The starting design is a 64-residue minibinder with two helices, set against a CENP-V/GFA domain-containing protein from Basidiomycota.

Target sequence: MPHTGSCLCGSVQIKIASSHKSQIACHCNDCQITSGSAHSTNILAKQSDVEFKGDSVKNYDSKAASGNTVTRVFCGNCGSALAHKSKAFGDSMAVQTGTLPDFRKIPFEAELFTKDRWTGLQAINDAAQKETM

Starting binder: PSRREIWQMFMALMRQLMRDLAKEMRDELKKNGGKDAKKIRAEYKRRFAGLKDDYALFLAAFRP

Structure prediction before any mutation:
């Protein structure tokens, strides 16, 4: 039931001990910028269930509109996005599912910030639609 | 704890954080003697919205 994956270059190996049967798309501007795409794809997992193994793991801190720090975790060798975390997630983190092959076949539970969805994209069938949150 | 219990704890936390932010705004308005009130209120309006947005993923993940 655990999920495994890696960054693009293979320097970071990823293990998620918890089992996840859905994922969440986020269309907010920060997710668009950091993914280099129209949206991020996420699971929320306890940090104790997430392992990033490898020497190239790097962090970048930015400020949300609230003033809270958001830490983005990525591979410093190839740039692959791995996760982001903040006080809002407590002892959990948002893991970017693009590095986890299991998620190619796992459905979306919800889309967030659909007010920022690119005009060329349609709503994901059967996913809850949230304009903001 | 159950998804419902986690949700209820989150809603209580969110309410407390909103109250704390409102107090911070009132203190800032008082400190400036009414000066720049529109600017201060606009800044806190953005922060109120941002605080709710910070929890969007958590809320989606744990909605009962």
């Amino acid at each position: 039931m655990p999920h495994t994956g890696s960054c693009l270059c293979g320097s970071v190996q990823i293990k998620i001990a918890s089992s996840h049967k859905s994922q969440i798309a986020c269309h907010c501007n920060d997710c668009q910028i950091t993914s280099g795409s129209a949206h991020s794809t996420n699971i929320l997992a306890k940090q104790s269930d997430v392992e990033f193994k490898g020497d190239s793991v790097k962090n970048y801190d930015s400020k949300a509109a609230s003033g809270n720090t958001v830490t983005r975790v990525f591979c410093g060798n190839c740039g692959s996005a791995l996760a982001h975390k903040s006080k809002a997630f407590g002892d959990s983190m948002a893991v970017q599912t693009g590095t986890l092959p299991d998620f190619r076949k796992i459905p979306f539970e919800a889309e967030l910030f659909t007010k920022d969805r690119w005009t060329g994209l349609q709503a994901i069938n059967d996913a809850a639609q949230k304009e903001t949150m | 704890p159950s998804r419902r219990e986690i949700w209820q704890m989150f809603m209580a936390l969110m309410r407390q954080l909103m109250r704390d932010l409102a107090k911070e705004m009132r203190d800032e308005l008082k400190k400036n003697g009414g000066k720049d009130a529109k600017k201060i209120r606009a800044e806190y309006k953005r922060r109120f919205a941002g605080l709710k947005d910070d929890y969007a993923l958590f809320l989606a993940a744990f909605r009962p």

The second helix supplies most of the interface. Its Leu57 nestles among the target's Ile24, Asn42, Phe89, Ala94 and Leu112, while its Arg47 and Asp54 hydrogen bond to the target loop around Ser66. All structures and binding changes here are computed, not measured.

The first mutant, Y55F, is predicted to be helpful. Either ring rests against the target's Ala88, so this small nonpolar patch may simply suit a side chain without a hydroxyl. This becomes the reference, the best design so far, on which new mutants are built and judged.

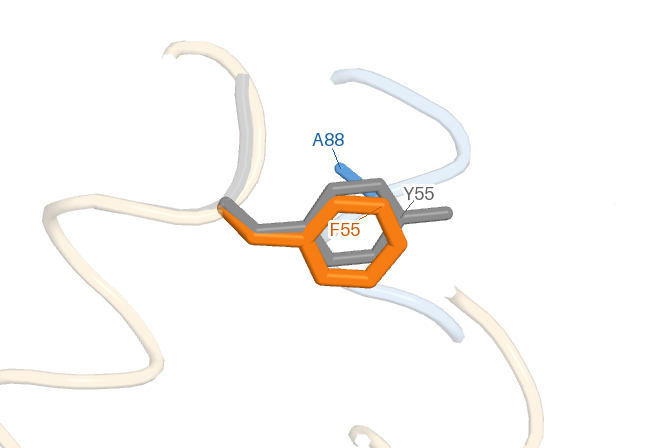
Y55F beside target Ala88, with the old side chain gray, the new one orange and the target's residues blue. The close-ups each come from a single predicted structure, whose polar contacts are dashed; the text follows the consensus of the predictions, so the two can differ.

K52R is predicted to be harmless. Arginine keeps the positive charge and leans more fully on the target's Met133, but the closer contact brings no clear gain, and the reference stays.

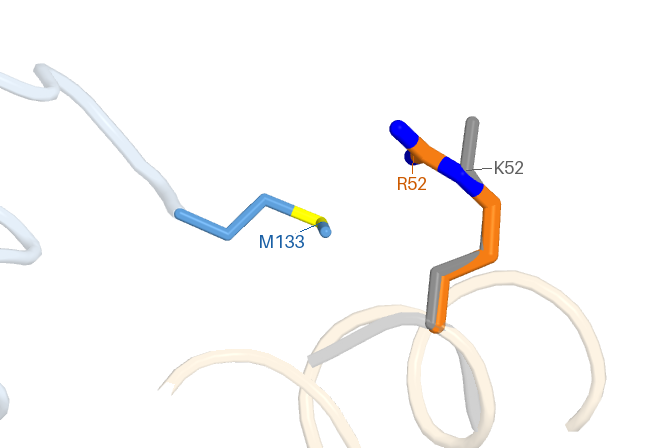
K52R beside target Met133.

The pair L13N/D54E is predicted to be helpful and is carried forward. On the first helix, Asn13 exchanges leucine's glancing contacts for a hydrogen bond to the backbone of target Lys87. The longer Glu54 keeps the bonds to target Ser66 and Asn68 and also reaches Ala64. Either replacement could be responsible.

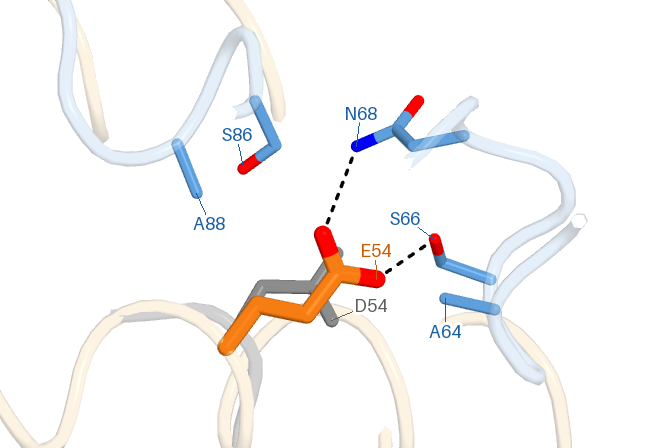
D54E with target Ala64, Ser66 and Asn68.

For G50A/E54Q, the prediction is very harmful. Ala50 sits more snugly against the target's Ala65 and Ser66, but Gln54 loses the hydrogen bonds to Ser66 and Asn68. A neutral amide is a weaker acceptor than a carboxylate, which is a plausible cause, though the added methyl at 50 cannot be cleared.

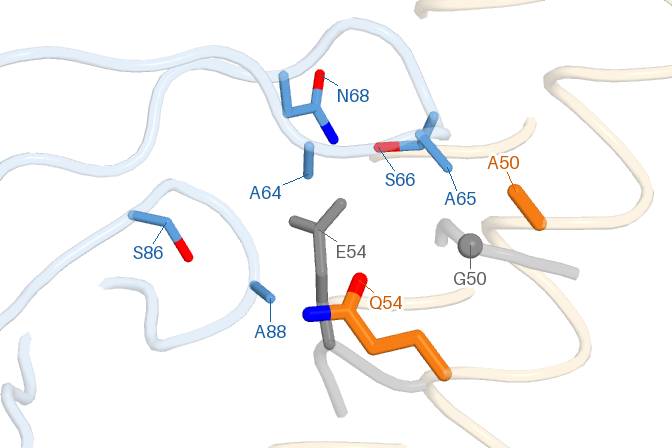
G50A/E54Q with target Ala64, Ala65, Ser66 and Asn68.

F10L/K52F/F62W is predicted to be harmful. Binder position 10 remains marginal, Phe52 lies against target Met133, and Trp62 meets target Leu44 as phenylalanine did. Contacts even increase elsewhere, so they do not explain the decline.

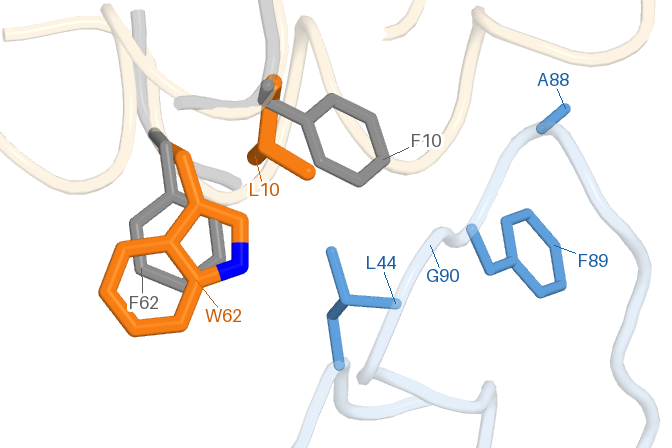
F10L and F62W with target Leu44, Ala88 and Phe89.

Trimming the first helix's Leu17 with L17A is also predicted to be harmful. Alanine cannot keep leucine's contact with target Lys87, and the bond from binder Asn13 to that residue disappears too. The leucine probably helps seat this helix against the target.

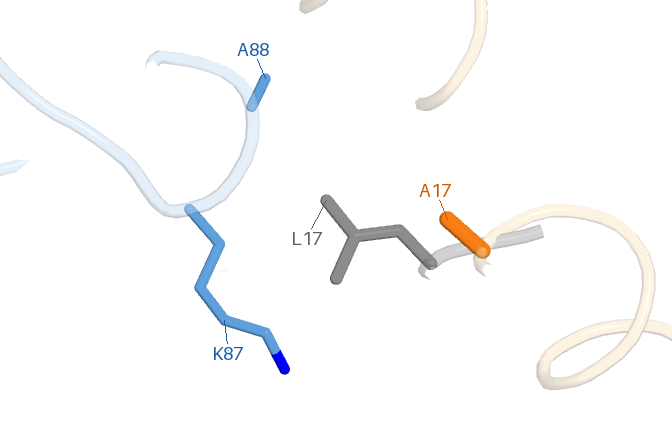
L17A beside target Lys87 and Ala88.

F10M/N13Y/E54L is predicted to be severely harmful, leaving no reliable bound arrangement. Leucine cannot form the hydrogen bonds Glu54 makes to target Ser66 and Asn68, and the asparagine that bonds to target Lys87 is gone as well. The damage cannot be assigned to one replacement.

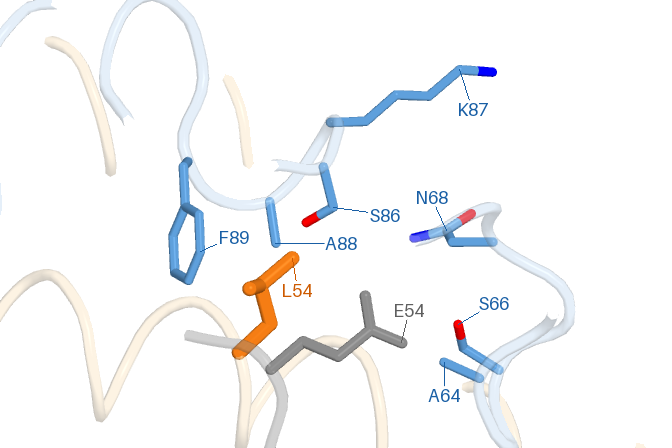
E54L laid onto the earlier design's pose, near target Ala64, Ser66 and Asn68.

Next, L51F/E54D/F58L is predicted to be harmful. Phe51 extends its contact from target Ser66 to Asn68, Asp54 keeps the loop hydrogen bonds, and Leu58 touches target Phe89 as well as Leu44. Only the contact with target Ala64 is lost, so the cause is unclear.

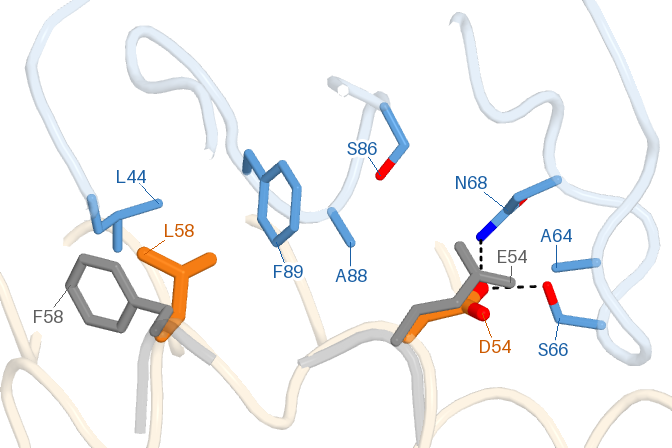
E54D and F58L with target Leu44, Ser66, Asn68 and Phe89.

With R47I/F55W, the predicted effect is very harmful, and the binder cannot be placed with confidence. Isoleucine has no way to replace arginine's hydrogen bond to the backbone of target Ser66, and tryptophan may be too bulky beside target Ala88. Either or both could matter.

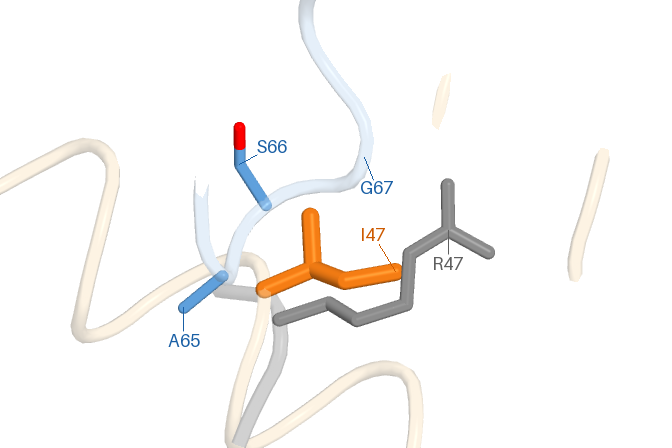
R47I laid onto the earlier design's pose, near target Ala65, Ser66 and Gly67.

E54D alone is predicted to be harmless, and the reference keeps Glu54. Both acids bond to target Ser66 and Asn68, so reaching Ala64 seems dispensable. This suggests that Asn13 drove the gain in L13N/D54E, and that the trouble in L51F/E54D/F58L involved position 51 or 58.

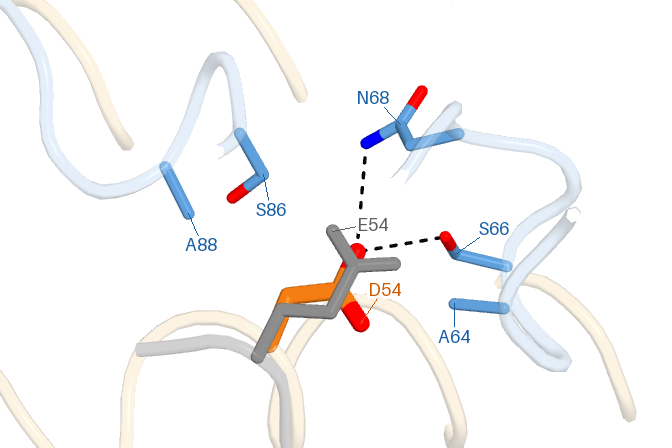
E54D with target Ala64, Ser66 and Asn68.

F10W is predicted to be harmful. Where phenylalanine only grazes target Ala88, tryptophan presses against Ala88, Phe89 and Ser92. The added contacts do not account for the loss, though fitting the larger ring may carry a cost.

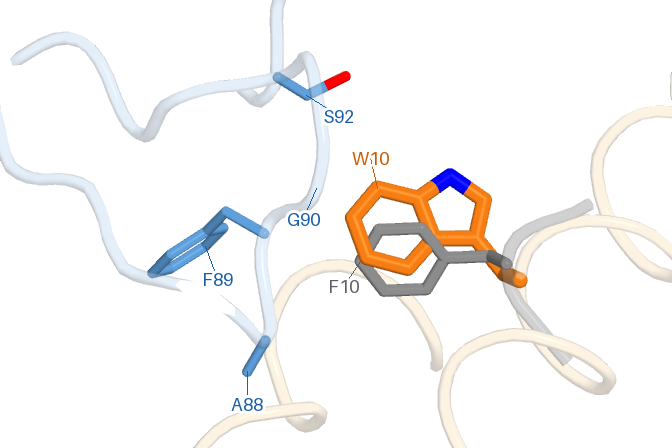
F10W with target Ala88, Phe89 and Ser92.

F58P, in the second helix, is predicted to be helpful and becomes the reference. Pro58 contacts target Phe89 instead of Leu44, which the binder's Phe10 now covers. Binder Arg3 gains a salt bridge to target Glu109 and binder Lys52 meets target Met133, while Asn13 loses its bond to the target. Proline usually strains a helix, but here its compact ring may let the first helix settle differently.

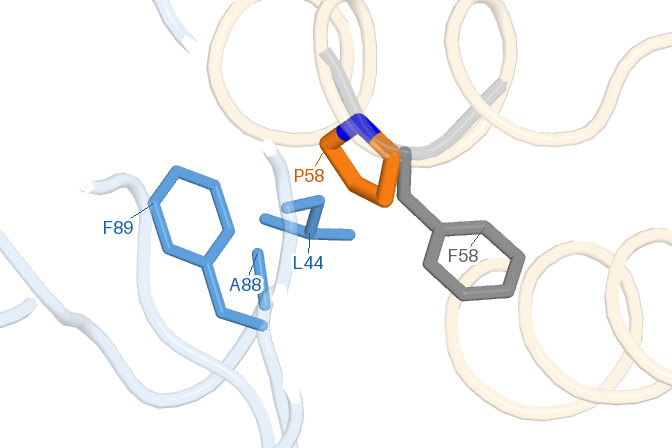
F58P with target Leu44, Ala88 and Phe89.

On that background, N13L/K52R/E54D is predicted to be helpful, and all three are kept. Asn13 no longer has a steady partner, whereas Leu13 lies against target Ala88. Arg52 eases away from target Met133, and Asp54 preserves the loop bonds. Since K52R and E54D were each neutral earlier, leucine is a plausible source of the gain, but it is not tested alone.

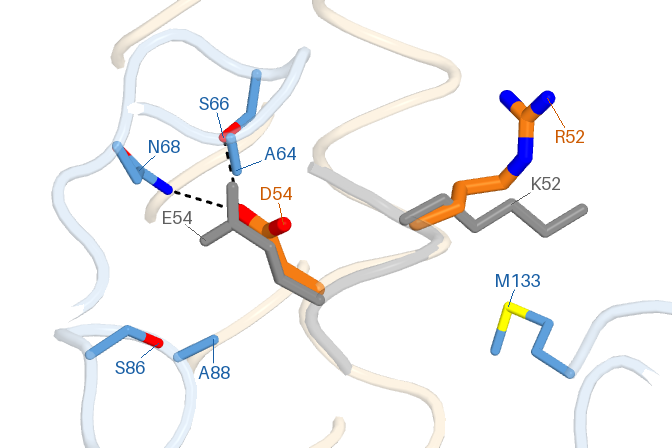
K52R and E54D with target Ser66, Asn68 and Met133.

L59P is predicted to be very harmful, with no dependable model of the complex. Leu59 only brushes target Met133, so lost contact is a poor explanation. A second proline directly after Pro58 may distort the helix, or the binder may need leucine here to hold its shape.

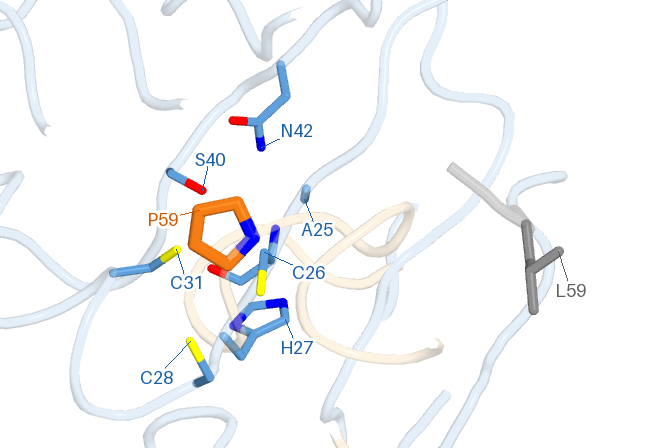
L59P laid onto the earlier design's pose, with target His27, Cys28 and Asn42.

In the binder's tail, R63L is predicted to be harmless and is not adopted. It removes a positive charge near target Lys130, which leucine scarcely reaches. Any repulsion there appears to cost little.

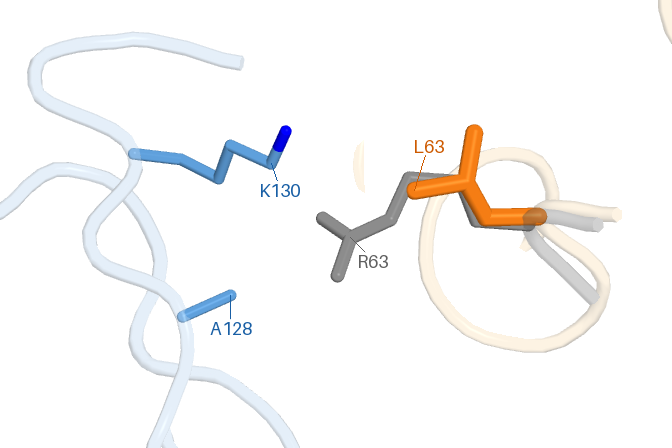
R63L beside target Ala128 and Lys130.

The prediction for F10L/D54Y is strongly harmful, and no convincing binding mode emerges. Tyrosine puts a bulky neutral ring where aspartate bonds to target Ser66 and Asn68, while leucine removes the ring lying on target Leu44 and Phe89. Every mutant lacking an acid at 54 has fared very badly, although each carries other replacements.

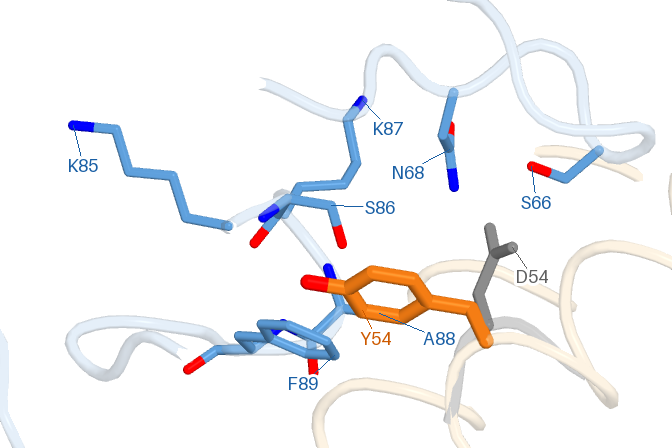
D54Y laid onto the earlier design's pose, near target Ser66, Asn68 and Ala88.

F10Y is predicted to be harmless. Tyrosine retains the contacts with target Leu44 and Phe89 and adds a hydrogen bond to the latter's backbone, perhaps just repaying the cost of taking its hydroxyl out of water. Phe10 stays.

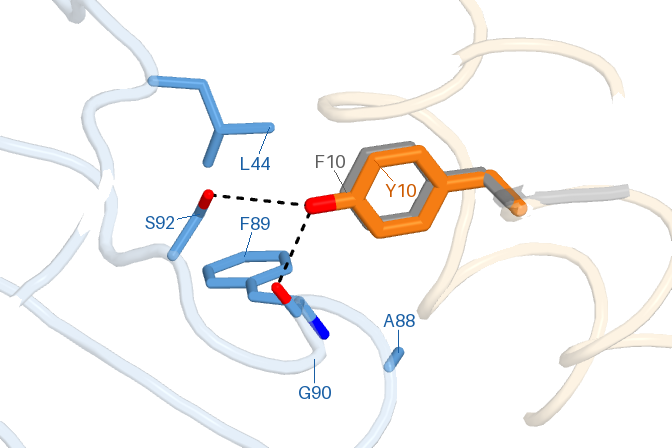
F10Y with target Leu44 and Phe89.

Reversing a charge with R52E is likewise predicted to be harmless. Both side chains merely skim target Met133, so charge seems unimportant here, and the reference keeps arginine.

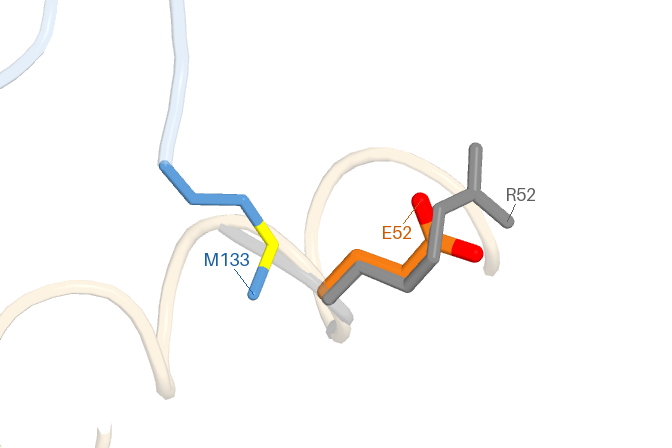
R52E beside target Met133.

L59R is predicted to be highly harmful, giving no trustworthy placement on the target. Leucine's faint contact with target Met133 again explains little. Arginine is comfortable in helices, so its failure alongside proline suggests that the nonpolar side chain itself matters, possibly for the binder's own packing.

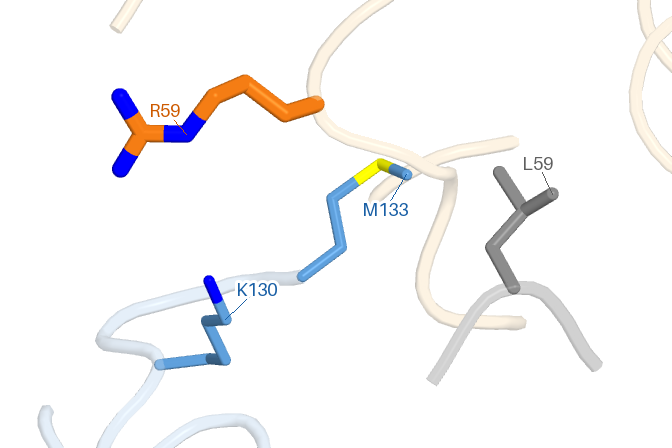
L59R laid onto the earlier design's pose, near target Lys130 and Met133.

The best design overall is the reference produced by N13L/K52R/E54D. It differs from the start by K52R/Y55F/F58P, has a confidently modelled interface and is predicted to bind far better.

Final binder: PSRREIWQMFMALMRQLMRDLAKEMRDELKKNGGKDAKKIRAEYKRRFAGLRDDFALPLAAFRP

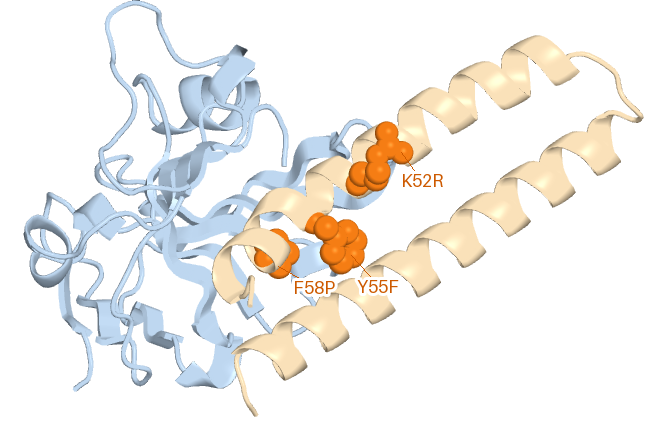
The final complex, with the target pale blue, the binder pale orange and side chains that differ from the start as orange spheres.

The predictions favor a nonpolar core held beside a polar anchor. Binder Leu57 fills the patch around target Leu44, Phe89 and Leu112, flanked by binder Ala56, Ala60 and Ala61, though none of these four is varied. The anchor is an acid at 54, either Asp or Glu, facing target Ser66 and Asn68, with binder Arg47 bonding to the same loop.

Around these, the binder does best with Phe at 55, Pro at 58, Phe or Tyr at 10, and Leu at 17 and 59, plus Leu at 13 once Pro58 is present. Positions 52 and 63 tolerate changes of charge. The predictions argue against losing the acid at 54, shortening 17, putting Pro or Arg at 59, or enlarging 10 to Trp, even though that ring touches more of the target.